Fitting a nanobody to a transthyretin-like protein

How does a binder grip a surface made largely of β-strands, where charged side chains lie among aromatic rings and glycines? Such a site offers backbone groups for hydrogen bonding and surfaces for nonpolar contact, but covering a charge means taking water away from it. That is the problem posed by this transthyretin-like family protein from Strongyloididae, whose sequence here may be a single domain.

The target: MFFHLSKIIFLSISFTLTYCCSATSSKNVYSTGVKGIVTCNGTPAKNVKVQIYDKNAIGKDTEISYGFSDEKGRFGIRGNEKVVIGNFNPYYAITHNCNNDNQICKRKFTNEINKKYIEKNTRSYDVYDAGVIELAPKRSNELRDCSV

The starting nanobody: QVQLVESGGGLVQTGGSLRLSCAASGRTFSIGDIGWFRQAPGKEREFVSSIDLSGGITFYANSVKGRFTISRDNAKNTVYLQMNSLKAEDTAVYYCAATRKGQGQFLYPTWYAYWGQGTQVTVSS

Residues are numbered sequentially along each chain, without an antibody numbering scheme. All structures and outcomes here are computed from models of the interface, and none is measured.

The nanobody's CDR3 loop lies across the target's strands around Phe68 and Gly76, while CDR2 meets the stretch from Arg123 to Val127. Each step makes one or more replacements in the template, the best nanobody so far, and is judged against it.

What does Leu107→Trp do in CDR3? It is predicted to impair binding severely. The leucine rests against the target's Lys35 and Gly76, whereas with tryptophan the complex cannot be modelled reliably. A large, rigid double ring may not fit so close to the strand, and the template keeps leucine.

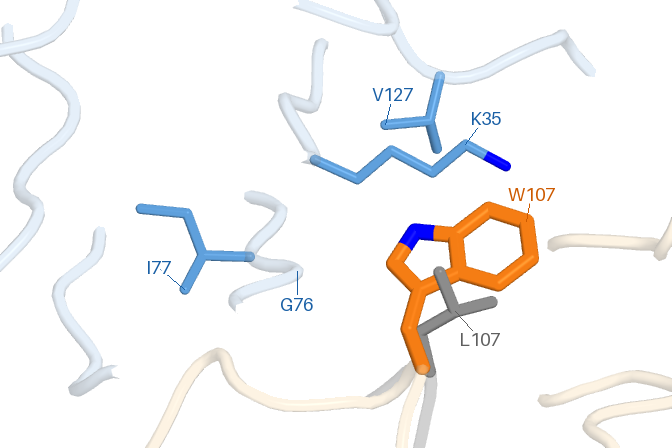
Leu107→Trp near the target's Lys35 and Gly76, with the old side chain gray, the new one orange and target residues blue. Dashes in these pictures mark polar contacts in a single prediction; the description keeps to bonds found in a majority of the models.

How does the neighboring Tyr108→Met fare? It scores below the template. Tyrosine lies against the target's Arg74, and methionine keeps that contact while also reaching Asp70. A flexible chain is probably a poorer partner for arginine than a flat aromatic face, so tyrosine stays.

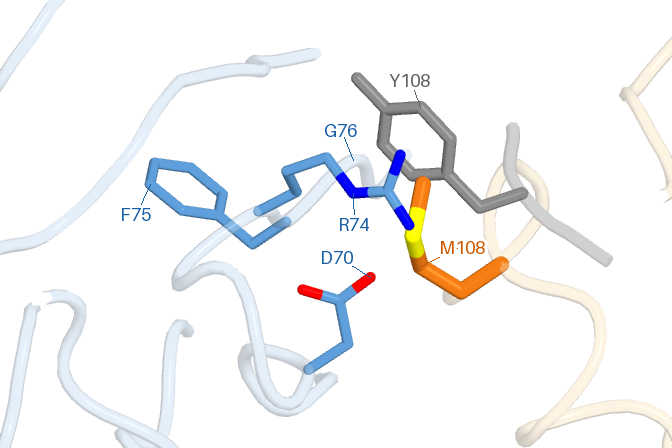
Tyr108→Met with the target's Asp70, Arg74, Phe75 and Gly76.

What if Leu107→His and Tyr108→Trp are made together? The pair is computed to be unfavorable and is dropped. No dependable binding arrangement emerges to replace the original contacts with the target's Lys35, Gly76 and Arg74. With both residues changed, the loss cannot be assigned to either.

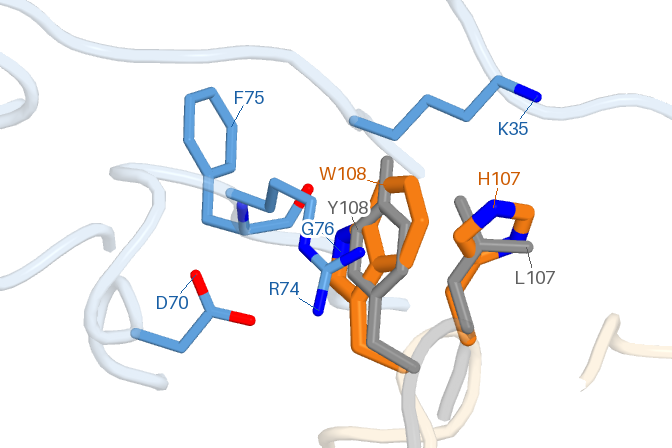
Leu107→His and Tyr108→Trp with the target's Lys35, Arg74 and Gly76.

What comes of Asp52→Ile in CDR2? This replacement is predicted to improve binding and enters the template. Aspartate only grazes the target's Arg78 and Asn80, while isoleucine settles against Arg78. That arginine already pairs with the binder's Asp33, so a nonpolar neighbor along its side chain may serve better than another acid.

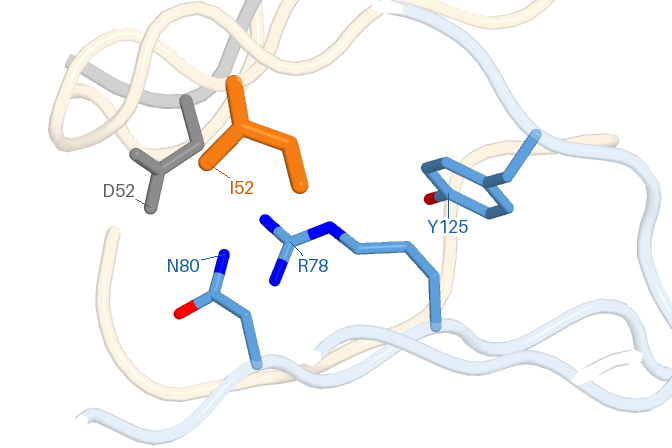
Asp52→Ile with the target's Arg78, Asn80 and Tyr125.

How does Phe59→Val, also in CDR2, compare? The variant scores below the template, which retains phenylalanine. The ring spans the target's Tyr125, Asp126 and Val127. Valine keeps Tyr125 and touches Arg78 but lets go of the others, and the binder's Gln105 loses its hydrogen bond to the target's Gly76 backbone. The smaller side chain seems unable to cover this patch.

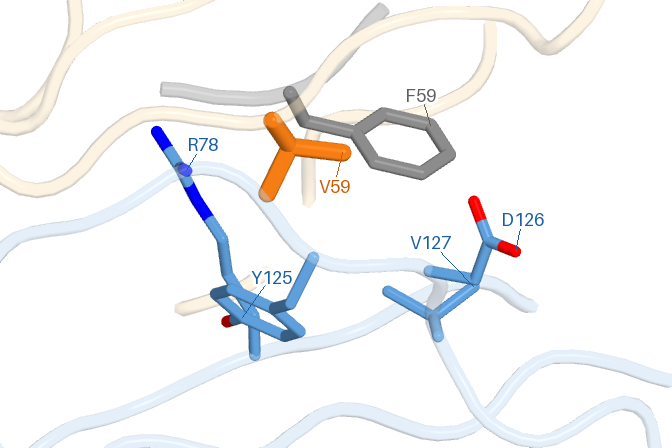
Phe59→Val with the target's Arg78, Tyr125, Asp126 and Val127.

What is the effect of adding a hydroxyl with Phe106→Tyr? It is computed to be unfavorable, and phenylalanine remains. Both rings contact the target's Gly76, Ile77, Arg78 and Val127, and both residues form a backbone hydrogen bond with Gly76. Elsewhere, the binder's Gln105 shifts from Ile77 to Gly76, and its Glu44 gains a salt bridge with the target's Arg74. These contacts do not explain the loss, though burying the hydroxyl may carry a cost.

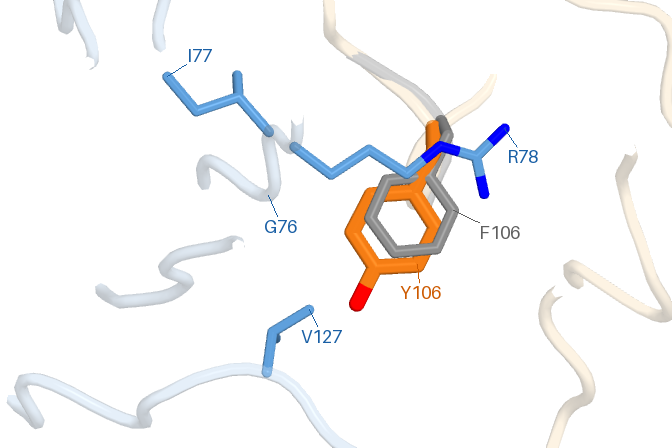
Phe106→Tyr with the target's Gly76, Ile77, Arg78 and Val127.

Where does Leu107→Asn lead? It scores far below the template and is discarded. Leucine's contacts with the target's Lys35 and Gly76 give way to a complex with no trustworthy placement. Asparagine is close to leucine in size but polar. Taken with the tryptophan and histidine variants, this suggests that the position needs both moderate size and aliphatic character.

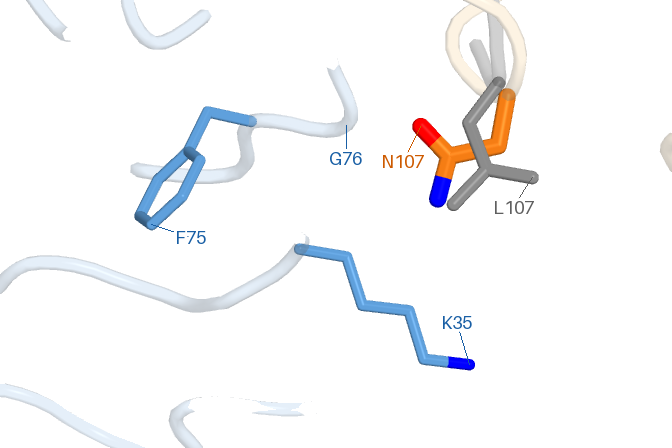
Leu107→Asn, laid onto the earlier design's pose, with the target's Lys35, Phe75 and Gly76.

And what about Tyr108→Asn? A large impairment of binding is predicted, so the template is unchanged. Tyrosine here contacts the target's Arg74 and Phe75. Asparagine leaves both and hydrogen-bonds to Asp70 instead. As with methionine, reaching Asp70 apparently does not make up for losing the ring.

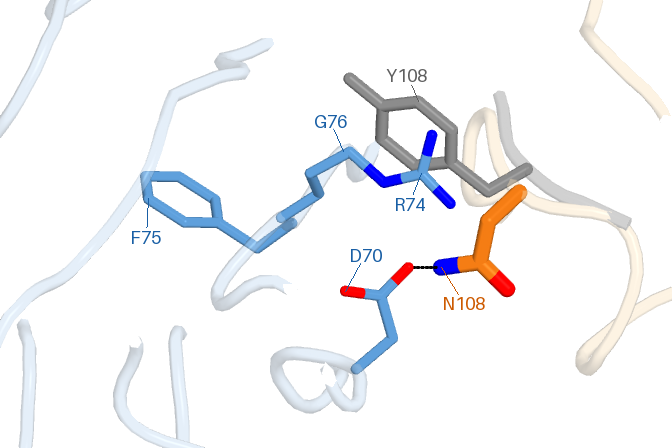
Tyr108→Asn with the target's Asp70, Arg74, Phe75 and Gly76.

What happens when Ile57→Leu is combined with Phe106→Ser? The combination is computed to be strongly unfavorable, and neither is kept. Isoleucine touches the target's Ser31, Asn80 and Tyr125, and phenylalanine covers Gly76 through Arg78 along with Val127, but the variant's position on the target is uncertain. Removing the ring is the more drastic chemical change, although this step cannot separate the two.

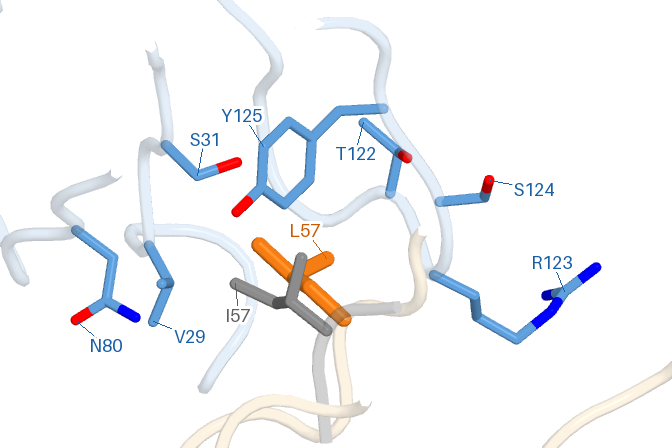
Ile57→Leu, laid onto the earlier design's pose, with the target's Val29, Ser31, Asn80 and Tyr125.

What follows from Gly55→Leu in CDR2? It scores above the template and is carried forward. Glycine makes no consistent contact with the target, while leucine reaches Asn80, a contact that the binder's Ile57 gives up. The new side chain probably extends the nonpolar surface that CDR2 lays against the strands.

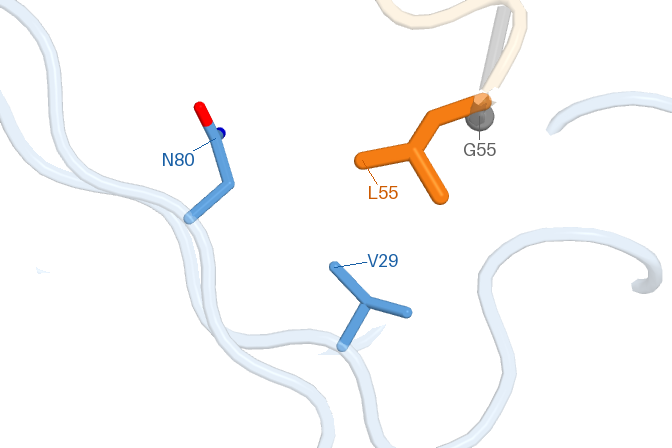
Gly55→Leu, with the old binder laid onto the new pose, beside the target's Val29 and Asn80.

How does the interface respond to Asp33→Tyr in CDR1? Binding is predicted to be greatly impaired, so aspartate stays. Its salt bridge to the target's Arg78 is replaced by only a glancing contact. CDR2 also shifts: Ile52 leaves Arg78, while Ile57 and Thr58 trade the target's Tyr125 for Asn80 and Thr122, respectively. The charge pair may therefore help position the neighboring loop as well.

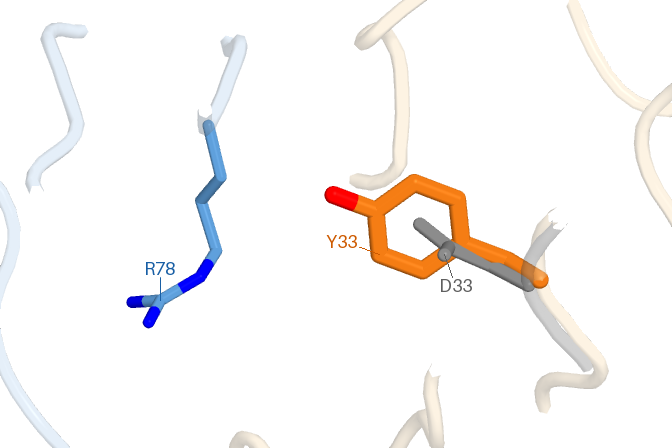
Asp33→Tyr with the target's Arg78.

What do Gly104→Lys and Trp111→Phe do together in CDR3? They are predicted to improve binding, and both join the template. Glycine forms backbone hydrogen bonds with the target's Tyr66 and Arg78. Lysine keeps the bond to Arg78 and lies along Ser65, Ile77 and Arg78, despite bringing a positive charge near the arginine. The binder's Gln103 also leaves Tyr66. At 111, tryptophan's contact and hydrogen bond with the target's Phe68 give way to phenylalanine touching Asp70. Lysine's added contact surface may help, but neither replacement can take the credit alone.

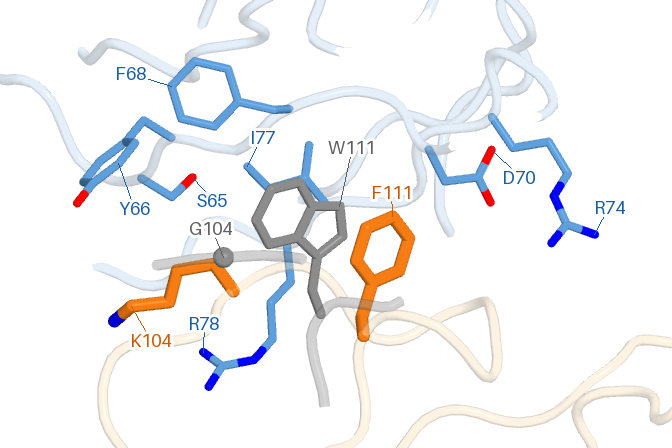
Gly104→Lys and Trp111→Phe with the target's Ser65, Tyr66, Phe68, Asp70, Ile77 and Arg78.

How does Gln105→His turn out? It is computed to be unfavorable, and glutamine is retained. Both residues touch the target's Gly67, Phe75 and Ile77 and hydrogen-bond to the backbone of Phe68 and Gly76. Histidine adds contact with Phe68, while the binder's Lys104 no longer leans on Arg78. With so much preserved, the cause is unclear, though a rigid ring may fit less comfortably than a flexible amide.

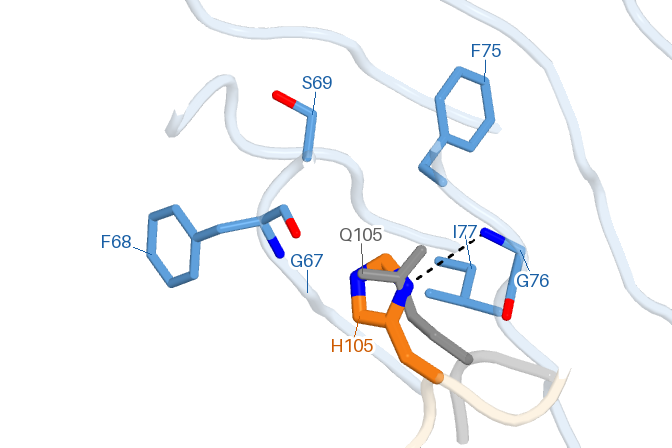
Gln105→His with the target's Gly67, Phe68, Phe75, Gly76 and Ile77.

What does Thr58→Ile mean for CDR2? It scores about level with the template and is not adopted. Threonine's side-chain hydrogen bond to the backbone of the target's Arg123 disappears, but the main-chain bonds with Arg123 and Tyr125 survive. Those seem to be what matters here.

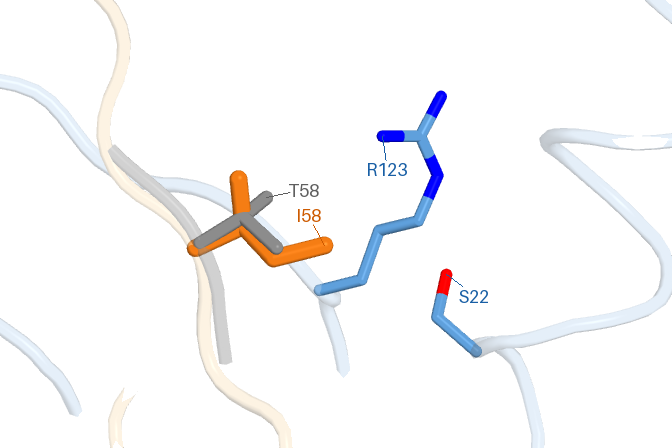
Thr58→Ile, with the old binder laid onto the new pose, beside the target's Ser22 and Arg123.

What results from Gln105→Gly? The variant scores far below the template and is set aside. Glycine has no side chain to bridge the backbone of the target's Phe68 and Gly76, and no convincing complex is modelled. Histidine keeps that bridge and costs less, which suggests that it anchors CDR3, although glycine may also loosen the loop.

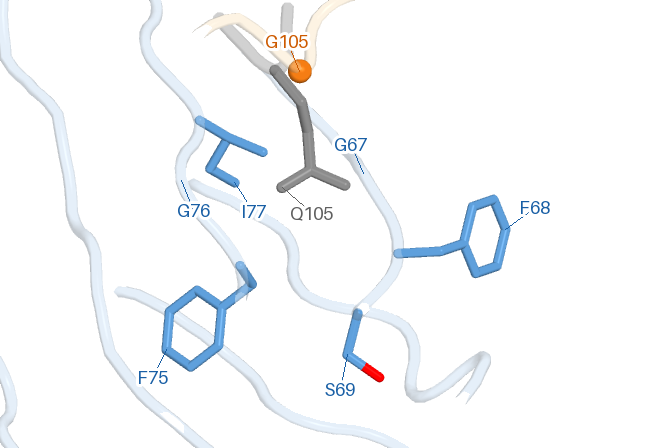
Gln105→Gly with the target's Gly67, Phe68, Phe75, Gly76 and Ile77.

What if Ile52→Asp, a return to the starting residue, accompanies Lys104→Ser? The pair is predicted to impair binding, so isoleucine and lysine remain. Aspartate still touches the target's Arg78. Serine keeps Ile77 and has backbone bonds to Tyr66 and Arg78, but lacks lysine's side-chain contacts with Ser65 and Arg78. Elsewhere, the binder's Glu44 loses a salt bridge with the target's Lys72, while Leu55 and Ile57 leave the target's Val29 and Ser26, respectively. The result agrees with the earlier preference for isoleucine, but serine's share is unknown.

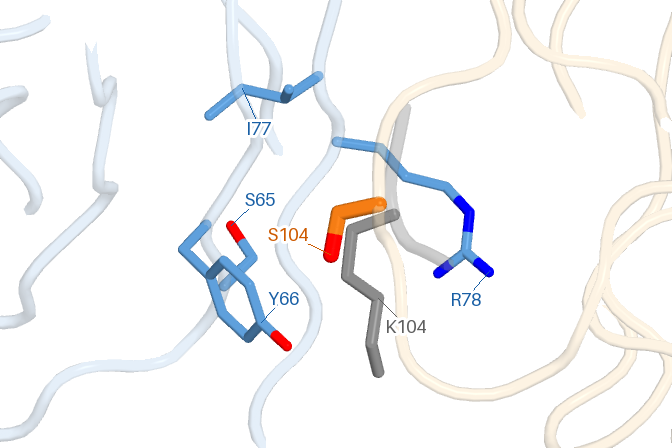
Lys104→Ser with the target's Ser65, Tyr66, Ile77 and Arg78.

What does Thr58→Asn bring? It is computed to be essentially neutral, and threonine stays. Like isoleucine, asparagine loses the side-chain bond to the target's Arg123 and preserves the main-chain bonds with Arg123 and Tyr125. Similar results for polar and nonpolar residues suggest that this position works mainly through its backbone.

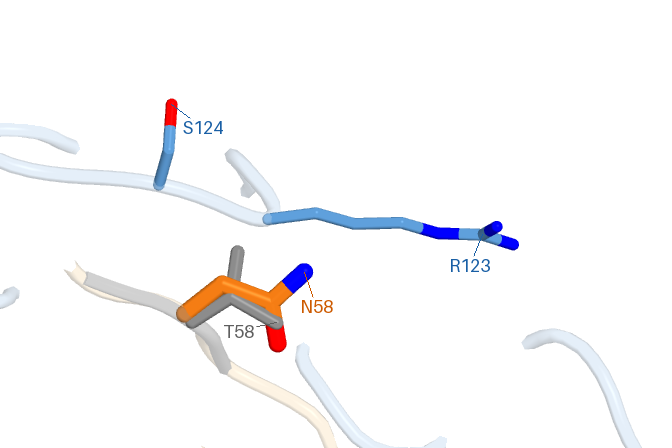
Thr58→Asn with the target's Arg123 and Ser124.

The best design overall carries Asp52→Ile, Gly55→Leu, Gly104→Lys and Trp111→Phe. It scores far above the starting nanobody, and its interface is modelled with confidence.

Its sequence: QVQLVESGGGLVQTGGSLRLSCAASGRTFSIGDIGWFRQAPGKEREFVSSIILSLGITFYANSVKGRFTISRDNAKNTVYLQMNSLKAEDTAVYYCAATRKGQKQFLYPTFYAYWGQGTQVTVSS

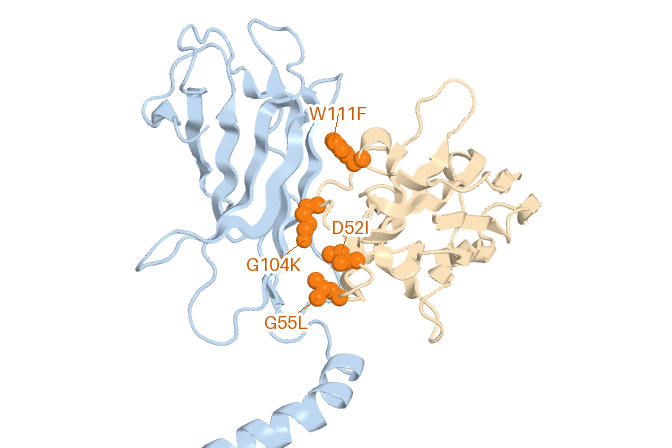
The whole final complex, with the target pale blue, the binder pale orange and the side chains that differ from the start as orange spheres.

So what does this target want from a binder? In CDR3, the predictions favor glutamine at 105 to bridge the backbone of the target's Phe68 and Gly76, phenylalanine at 106 over Gly76 through Arg78, leucine at 107 beside Lys35, and tyrosine at 108 against Arg74. Lysine at 104 and phenylalanine at 111 are favored as a pair. Around the target's Arg78, the models prefer an acid at binder position 33 and nonpolar isoleucine at 52. The rest of CDR2 does best with leucine at 55 against the target's Val29 and Asn80, and an aromatic ring at 59 across Tyr125 to Val127. Position 58 tolerates varied side chains, with its backbone pairing intact in each case.

The predictions argue against breaking the salt bridge to Arg78, removing the side chain at 105, placing a bulky or polar residue at 107, adding a hydroxyl at 106, or giving up the rings at 59 and 108. A new hydrogen bond or salt bridge does not by itself improve predicted binding, so the models favor adding contact surface while leaving these anchors in place.